Antibody Fv design against a GTP-binding protein

The target is a GTP-binding protein from Oceanospirillales.

Target sequence: MPVTNHDLHIDFPEMSEKITELKTHDRHFAKLYDEYNELDKEVRKIEEDVTPAADDTLDEKRMKRVQLKDELYAMLQKA

Starting Fv, numbered sequentially along each chain: VH: QVQLVESGGGLVKPGGSLRLSCAASGFTLSDYLMTWIRQAPGQGLEWVSYISEKSYVIYYADSVKGRFTISRDNAKNSLFLQMNSLRVEDTAVYYCARVEAGGGIDVWGQGTTVTVSS VL: DIQMTQSPSSLSASVGDRVTITCRASQSIEDDLNWYQQKPGKAPKLLIYAASSLQSGVPSRFSGSGSGTDFTLTISSLQPEDFATYYCQQAYHGLRYTFGQGTRLEIK

Computed backbone of the complex, before any changes:
């Protein structure tokens, strides 16, 4: 069963064009964006029982995902 | 031939306003991130602001944030800098410039001079 | 903001000399470092982008090297037209560009 995709374009649709332009021109934003998407994919695979992991491992990855999302959002707000 | 031409500089008193314009020719402005850079007399280069192709990404140097507004009109192939609450330290030559895909600032205008003095 | 520090601030050299100018970033900017030449009364001219890529129309005696925090502009055999001020500039954090303070190159 699919779990919610936390892609920034989905979570912040009103900022979609800004996300695209910031990825193009800011290598740091682009790097963190890619890390966030890879982590979100990894977390979703664990939540869907595709990839086995311990509960505290899942909790650590969820916390990291929140931290990356908050950092990316702060960069979007600053733009 | 690729060219940027600034205009709108002049003498203004502290607290005043000016609007700089930059006309692009020989290329499509909407393909490029654009920037303003200034140089005070006898001083080095200072970045002022840049604006992305569709204006979704806009940044300012701390020294001008809240006072200056960068904008573009892609249909007119033009870039602008609205400068409010001008200070003596804003006195400089202001350059309009184009940022190419490799990240370098590859096309510069001739500059327009802004003098802020009592 | 990322601070860019050029060294030296000024330098005297003779035609034919090899000249080296350095630029240091306060944190890693990978290879997002550009070099510019400016002559009095003129707009700056892009020489090097992405640390080491030579801009079209720039003589091959100019070269750039480095990555991370330490960067070098080299002129292999100085010519009379190379007397100018040189600036480095980072574009790594597209949020804010930063220039070095400049290096003035004079003929001895």
């Amino acid at each position: 069963m699919p779990v919610t995709n936390h892609d920034l374009h989905i979570d912040f649709p009103e900022m979609s064009e800004k996300i695209t332009e910031l990825k193009t021109h800011d290598r740091h934003f682009a790097k963190l964006y890619d890390e966030y998407n890879e982590l979100d994919k990894e977390v979703r695979k664990i939540e869907e029982d595709v990839t086995p992991a311990a509960d505290d491992t899942l909790d650590e990855k969820r916390m990291k995902r929140v931290q990356l999302k908050d950092e990316l959002y702060a960069m979007l707000q600053k733009a | 031939q690729v060219q940027l031409v600034e205009s709108g500089g002049g003498l203004v008193k502290p607290g005043g306003s000016l609007r700089l314009s930059c006309a692009a020719s020989g290329f499509t402005l909407s393909d490029y991130l654009m920037t303003w850079i200034r140089q005070a007399p006898g001083q080095g280069l200072e970045w002022v602001s840049y604006i992305s192709e569709k204006s979704y990404v806009i940044y300012y140097a701390d020294s001008v944030k809240g006072r200056f507004t960068i904008s573009r009109d892609n249909a007119k192939n033009s870039l602008f800098l609205q400068m409010n609450s001008l200070r003596v330290e804003d006195t400089a030559v202001y350059y309009c410039a184009r940022v190419e895909a490799g990240g370098g600032i590859d096309v510069w205008g001739q500059g327009t001079t802004v003098t802020v003095s009592s | 903001d990322i601070q860019m520090t050029q060294s030296p601030s000024s330098l005297s050299a003779s035609v034919g000399d090899r000249v080296t100018i350095t630029c240091r970033a306060s944190q890693s900017i990978e290879d997002d470092l550009n070099w510019y030449q400016q002559k009095p009364g003129k707009a700056p001219k892009l020489l090097i982008y992405a640390a080491s890529s030579l801009q079209s129309g720039v003589p091959s005696r100019f070269s750039g090297s480095g990555s991370g925090t330490d960067f070098t502009l080299t002129i292999s055999s100085l010519q009379p037209e190379d007397f100018a001020t040189y600036y480095c500039q980072q574009a790594y954090h597209g949020l804010r560009y930063t220039f070095g303070q400049g290096t003035r190159l004079e003929i001895k």

All structures and binding effects here are computer predictions, not measurements.

Trial 1. The light D31Y/Y92K variant is predicted to engage the target less strongly than the starting design, which remains the current lead. Before mutation, light Asp31 forms a salt bridge with target Arg27, and light Tyr92 lies against target His28. The variant cannot be placed reliably. Removing an acid and adding a base near an arginine may be unfavorable, but the two effects cannot be separated.

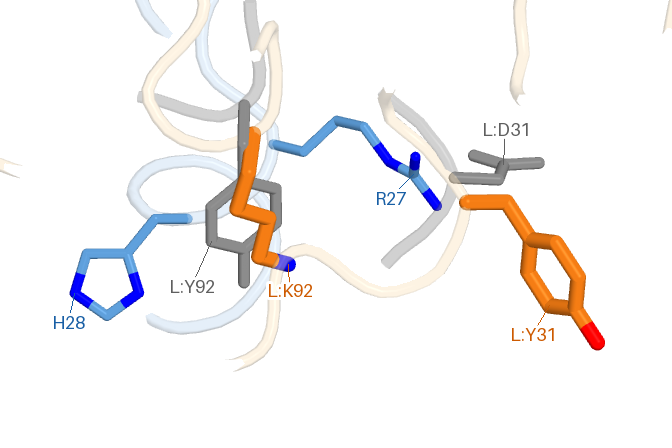
Light D31Y/Y92K overlaid on the earlier pose, with old side chains gray, new ones orange, and target Arg27 and His28 blue. Dashes in these pictures mark polar contacts in a single prediction; the description keeps to bonds found in a majority of the models.

Trial 2. I'd call heavy E53I a predicted loser for binding. Heavy Glu53, in CDR-H2, sits near the like charge of target Glu21, but also touches and hydrogen-bonds to target His25. Isoleucine can make no such bond, and the variant's pose is uncertain. The bond may be worth more than the repulsion costs.

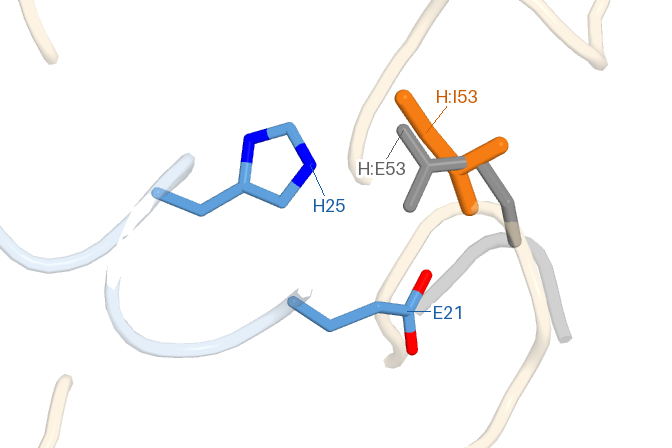
Heavy E53I beside target Glu21 and His25.

Trial 3. The binder with heavy E53F/Y56F is predicted to underperform the current lead by a wide margin. Heavy Glu53 again loses its carboxylate, while heavy Tyr56, which lies across target Glu17, Lys18 and Glu21, loses its hydroxyl. No dependable pose emerges. Trial 2 makes position 53 a suspect, though either mutation could contribute.

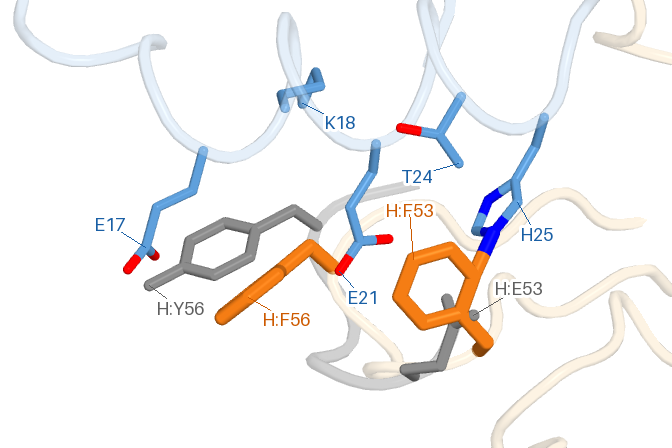
Heavy E53F/Y56F with target Glu17, Lys18, Glu21, Thr24 and His25.

Trial 4. In terms of computed binding, heavy A101P is an improvement over the current lead, and it is carried forward. Neither alanine nor proline at this CDR-H3 position makes a lasting contact with the target, so contacts do not explain the gain. Proline restricts the backbone and might steady a useful loop shape.

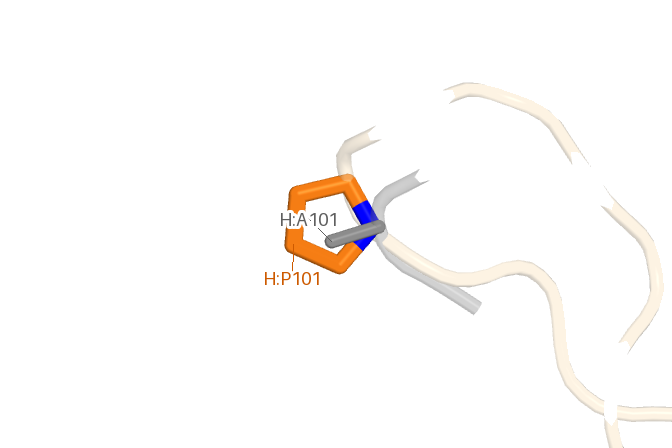
Heavy A101P, with no target residue near enough to draw.

Trial 5. With light Y92H, the modelled hold on the target is far looser. In the current lead, light Tyr92 of CDR-L3 only grazes target Asp26, Arg27 and His28, yet with histidine the complex has no reliable pose. Such faint contacts do not account for so large a loss.

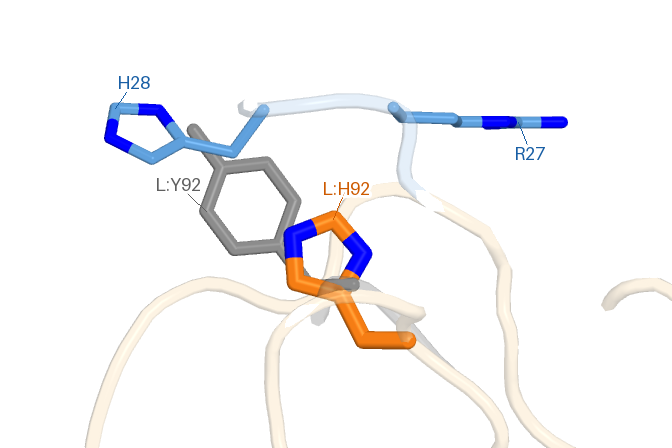
Light Y92H beside target Arg27 and His28.

Trial 6. The light G94L variant is predicted to engage the target more strongly than the current lead, and replaces it. Glycine merely brushes target His25 and Asp26, whereas leucine packs against both and makes a backbone hydrogen bond to Asp26. Nearby, light Tyr92 gains backbone-to-backbone hydrogen bonds with target Arg27 and His28, and light His93 bonds to target Asp26, although light Glu30 stops packing against target Arg27. Leucine probably fills empty space and helps seat CDR-L3.

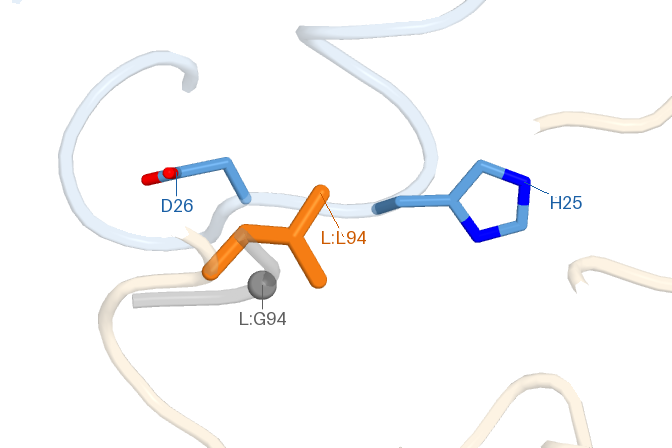
Light G94L with target His25 and Asp26.

Trial 7. I'd expect heavy Y56R to be a loser for binding. Arginine keeps the tyrosine's contacts with target Glu17, Lys18 and Glu21, including the backbone hydrogen bond, and adds a salt bridge to Glu17. An exposed charge pair may simply be worth less than a rigid ring lying on the helix.

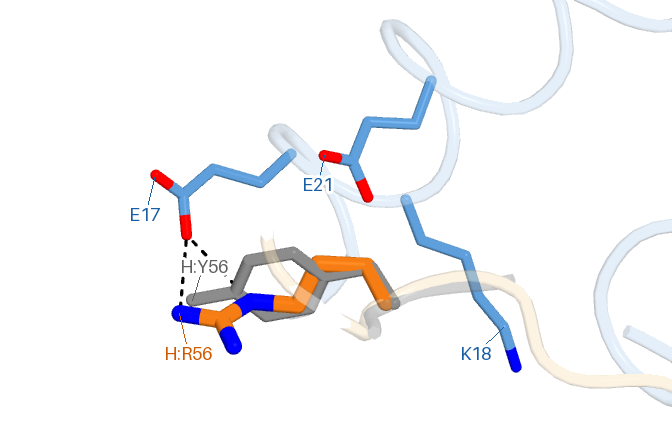
Heavy Y56R with target Glu17, Lys18 and Glu21.

Trial 8. The binder with heavy L33I falls far short of the current lead in predicted binding. Both leucine and isoleucine at this CDR-H1 position rest against target His25, so the contacts offer no explanation. Branching closer to the backbone may spoil the fit.

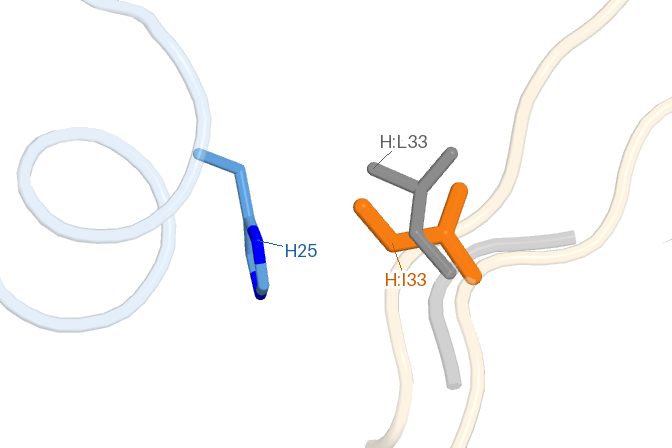
Heavy L33I beside target His25.

Trial 9. In terms of predicted binding, heavy V57F is a large step backward. Valine touches target Glu21 and Leu22, and phenylalanine also reaches Lys18 and Ala79. Heavy Pro101 gains contact with target Thr24, but heavy Tyr56 loses its backbone bond to target Glu21, and light Tyr92 loses its packing and backbone bond with target Arg27. The bulky ring seems to shift the whole interface.

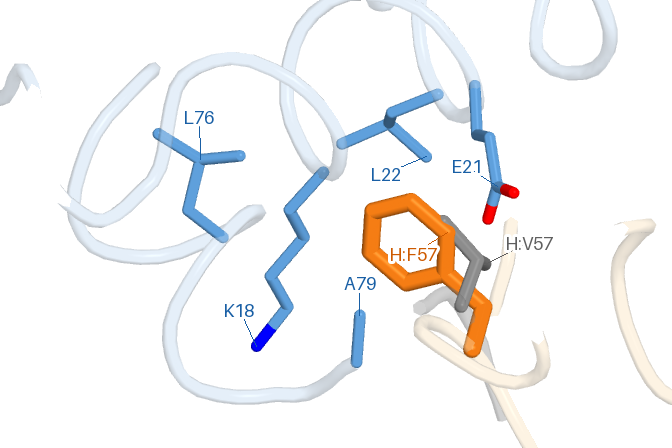
Heavy V57F among target Lys18, Glu21, Leu22, Leu76 and Ala79.

Trial 10. Heavy I58L leaves the modelled hold about the same, and the current lead stands. Either side chain only skims target Lys78 and Ala79, which may be why the swap matters little.

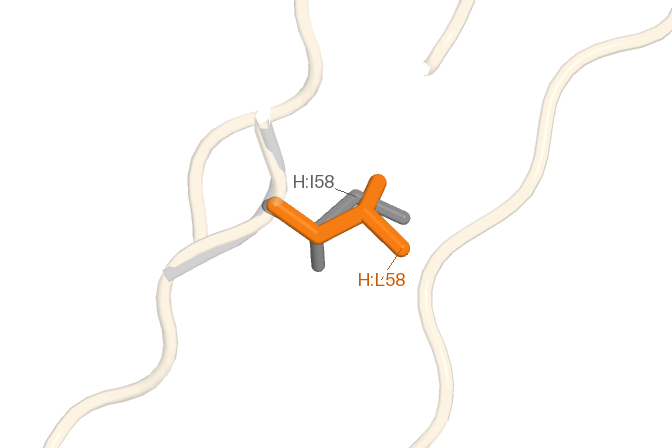
Heavy I58L, with no target residue within drawing range.

Trial 11. The heavy S52Q variant is predicted to engage the target far less strongly than the current lead. Heavy Ser52 sits against target Glu21 and hydrogen-bonds to it. Glutamine can also donate hydrogen bonds, but is probably too long for this space. The variant has no trustworthy pose in which to check that.

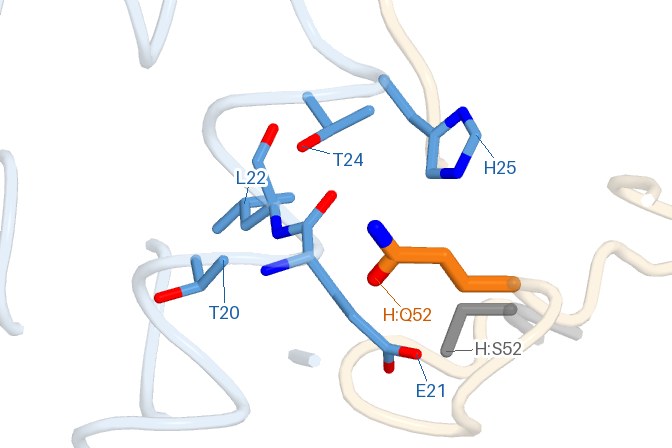
Heavy S52Q overlaid on the earlier pose, with target Thr20, Glu21, Leu22, Thr24 and His25.

Trial 12. I'd call light Y92D a loser for computed binding. Tyrosine now packs against target Arg27 and His28 and bonds to both backbones. Aspartate retains only the backbone bond to His28, and light His93 loses its bond to target Asp26. The acid forms no salt bridge with target Arg27, and the ring's broad surface appears more useful here.

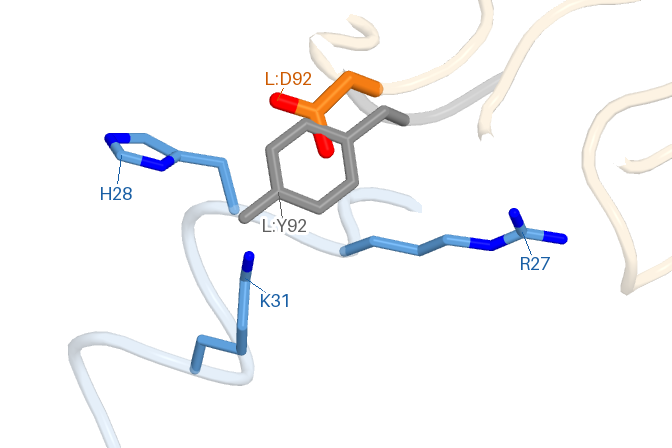
Light Y92D with target Arg27, His28 and Lys31.

Trial 13. The binder with heavy L33A is expected to underperform the current lead. Alanine hardly reaches target His25, so the leucine's packing is mostly lost. Since isoleucine also loses, and by more, this position seems to depend on shape as well as size.

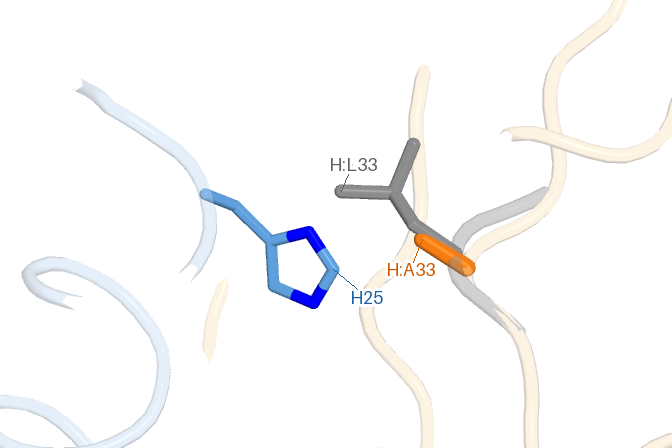
Heavy L33A beside target His25.

Trial 14. In terms of modelled binding, light L95H/Y97R improves on the current lead, and both mutations are kept. Light position 95 trades a glancing contact with target Lys78 for one with target Asp26. Light Tyr97 has no stable target contact, whereas arginine hydrogen-bonds to the backbone of target His25. Meanwhile, light His93 loses its bond to target Asp26. The arginine's long reach is a plausible source of the gain, but neither mutation is tested alone.

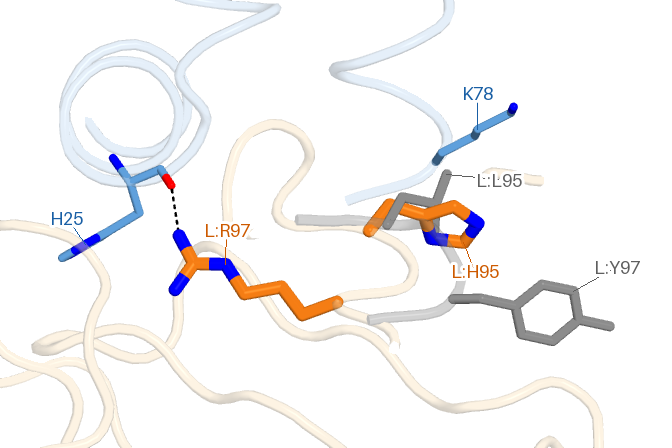
Light L95H/Y97R with target His25 and Lys78.

Trial 15. With light L94F, the predicted hold is looser. Phenylalanine keeps the backbone bond to target Asp26 but loses the leucine's packing on target His25 and Asp26. Salt bridges gained from light Glu30 and Asp31 to target Arg27 do not make up the difference. Glycine appears too small here, and phenylalanine too bulky or flat.

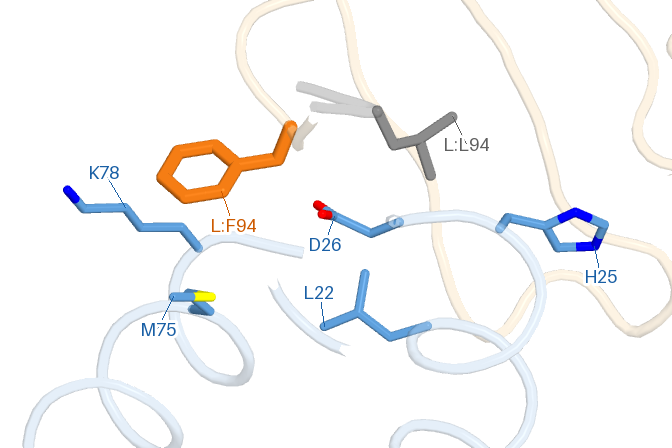
Light L94F among target Leu22, His25, Asp26, Met75 and Lys78.

Trial 16. The heavy V57T variant is computed to engage the target far less strongly than the current lead. Valine now packs against target Glu21, Leu22 and Ala79. Threonine packs only against Ala79, while hydrogen-bonding to Glu21 through its backbone and side chain. Light Glu30 and Asp31 again gain salt bridges to target Arg27. These polar contacts apparently cannot replace the nonpolar fit against target Leu22.

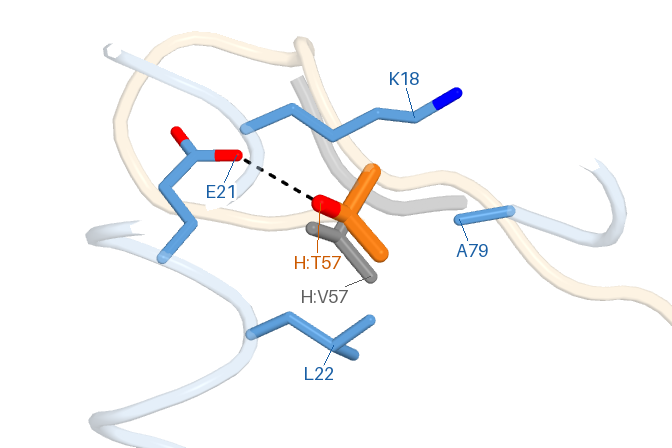
Heavy V57T with target Lys18, Glu21, Leu22 and Ala79.

Trial 17. I'd call light D32N roughly neutral for predicted binding, so it is not adopted. Asparagine loses the aspartate's salt bridge with target Arg27 but still lies against that residue. Packing may matter more than charge at this CDR-L1 position.

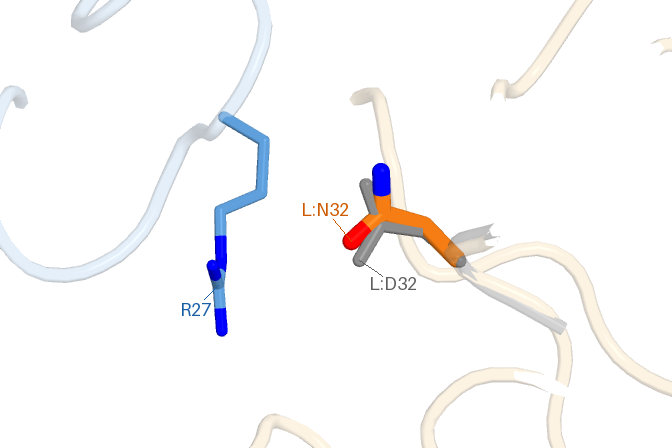
Light D32N beside target Arg27.

Trial 18. The binder with heavy Y59W/light Y92S is predicted to underperform the current lead. Heavy Tyr59 rests on target Lys78 and Ala79, whereas tryptophan finds no consistent contact. Light Ser92 preserves the backbone bonds to target Arg27 and His28, but loses the tyrosine's packing on both and its additional hydrogen bond to His28. Either loss could be responsible.

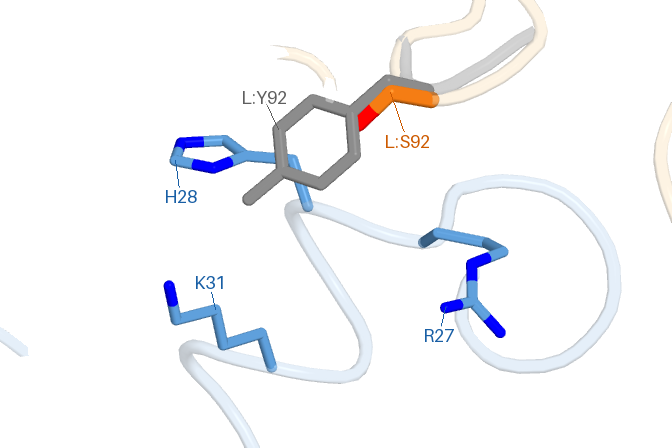
Light Y92S with target Arg27, His28 and Lys31.

The best design overall is the one from trial 14, carrying heavy A101P and light G94L/L95H/Y97R. Its predicted binding is far better than that of the starting design, and its interface is modelled with moderate confidence.

Final sequence: VH: QVQLVESGGGLVKPGGSLRLSCAASGFTLSDYLMTWIRQAPGQGLEWVSYISEKSYVIYYADSVKGRFTISRDNAKNSLFLQMNSLRVEDTAVYYCARVEPGGGIDVWGQGTTVTVSS VL: DIQMTQSPSSLSASVGDRVTITCRASQSIEDDLNWYQQKPGKAPKLLIYAASSLQSGVPSRFSGSGSGTDFTLTISSLQPEDFATYYCQQAYHLHRRTFGQGTRLEIK

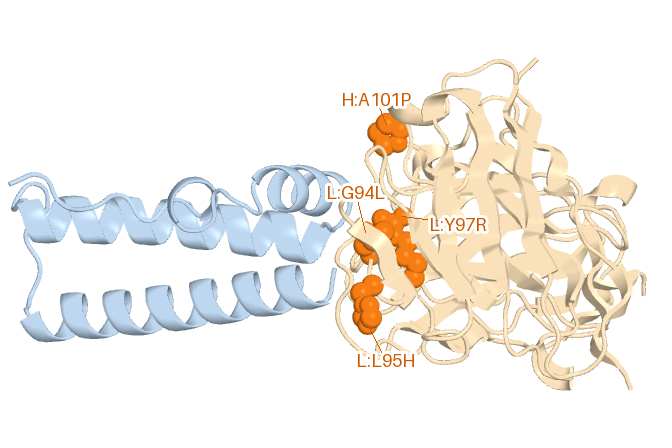
The final complex, with the target pale blue, the binder pale orange, and side chains that differ from the start as orange spheres.

Along the target helix from Glu17 to His25, the predictions favor closely fitted heavy-chain residues. These are a small hydrogen-bonding Ser52 at target Glu21, a compact nonpolar Val57 at target Leu22, an aromatic Tyr56 across the helix, and Leu33 with a hydrogen-bonding Glu53 at target His25. Heavy Tyr59 covers the target's C-terminal end, though it is never tested alone, and proline is favored at heavy 101 without steady contact.

Around target His25 to His28, the predictions favor a medium-sized aliphatic leucine at light 94 and a tyrosine ring at light 92. They also favor light His95 and Arg97 as a pair, with the arginine reaching the target backbone. Light 32 and heavy 58 tolerate the conservative swaps tried.

The predictions argue against extra bulk at heavy 52, heavy 57 or light 94, against reshaping heavy Leu33, and against making heavy 53 nonpolar. They also discourage trading the ring at heavy 56 or the nonpolar packing at heavy 57 for a new salt bridge or hydrogen bond.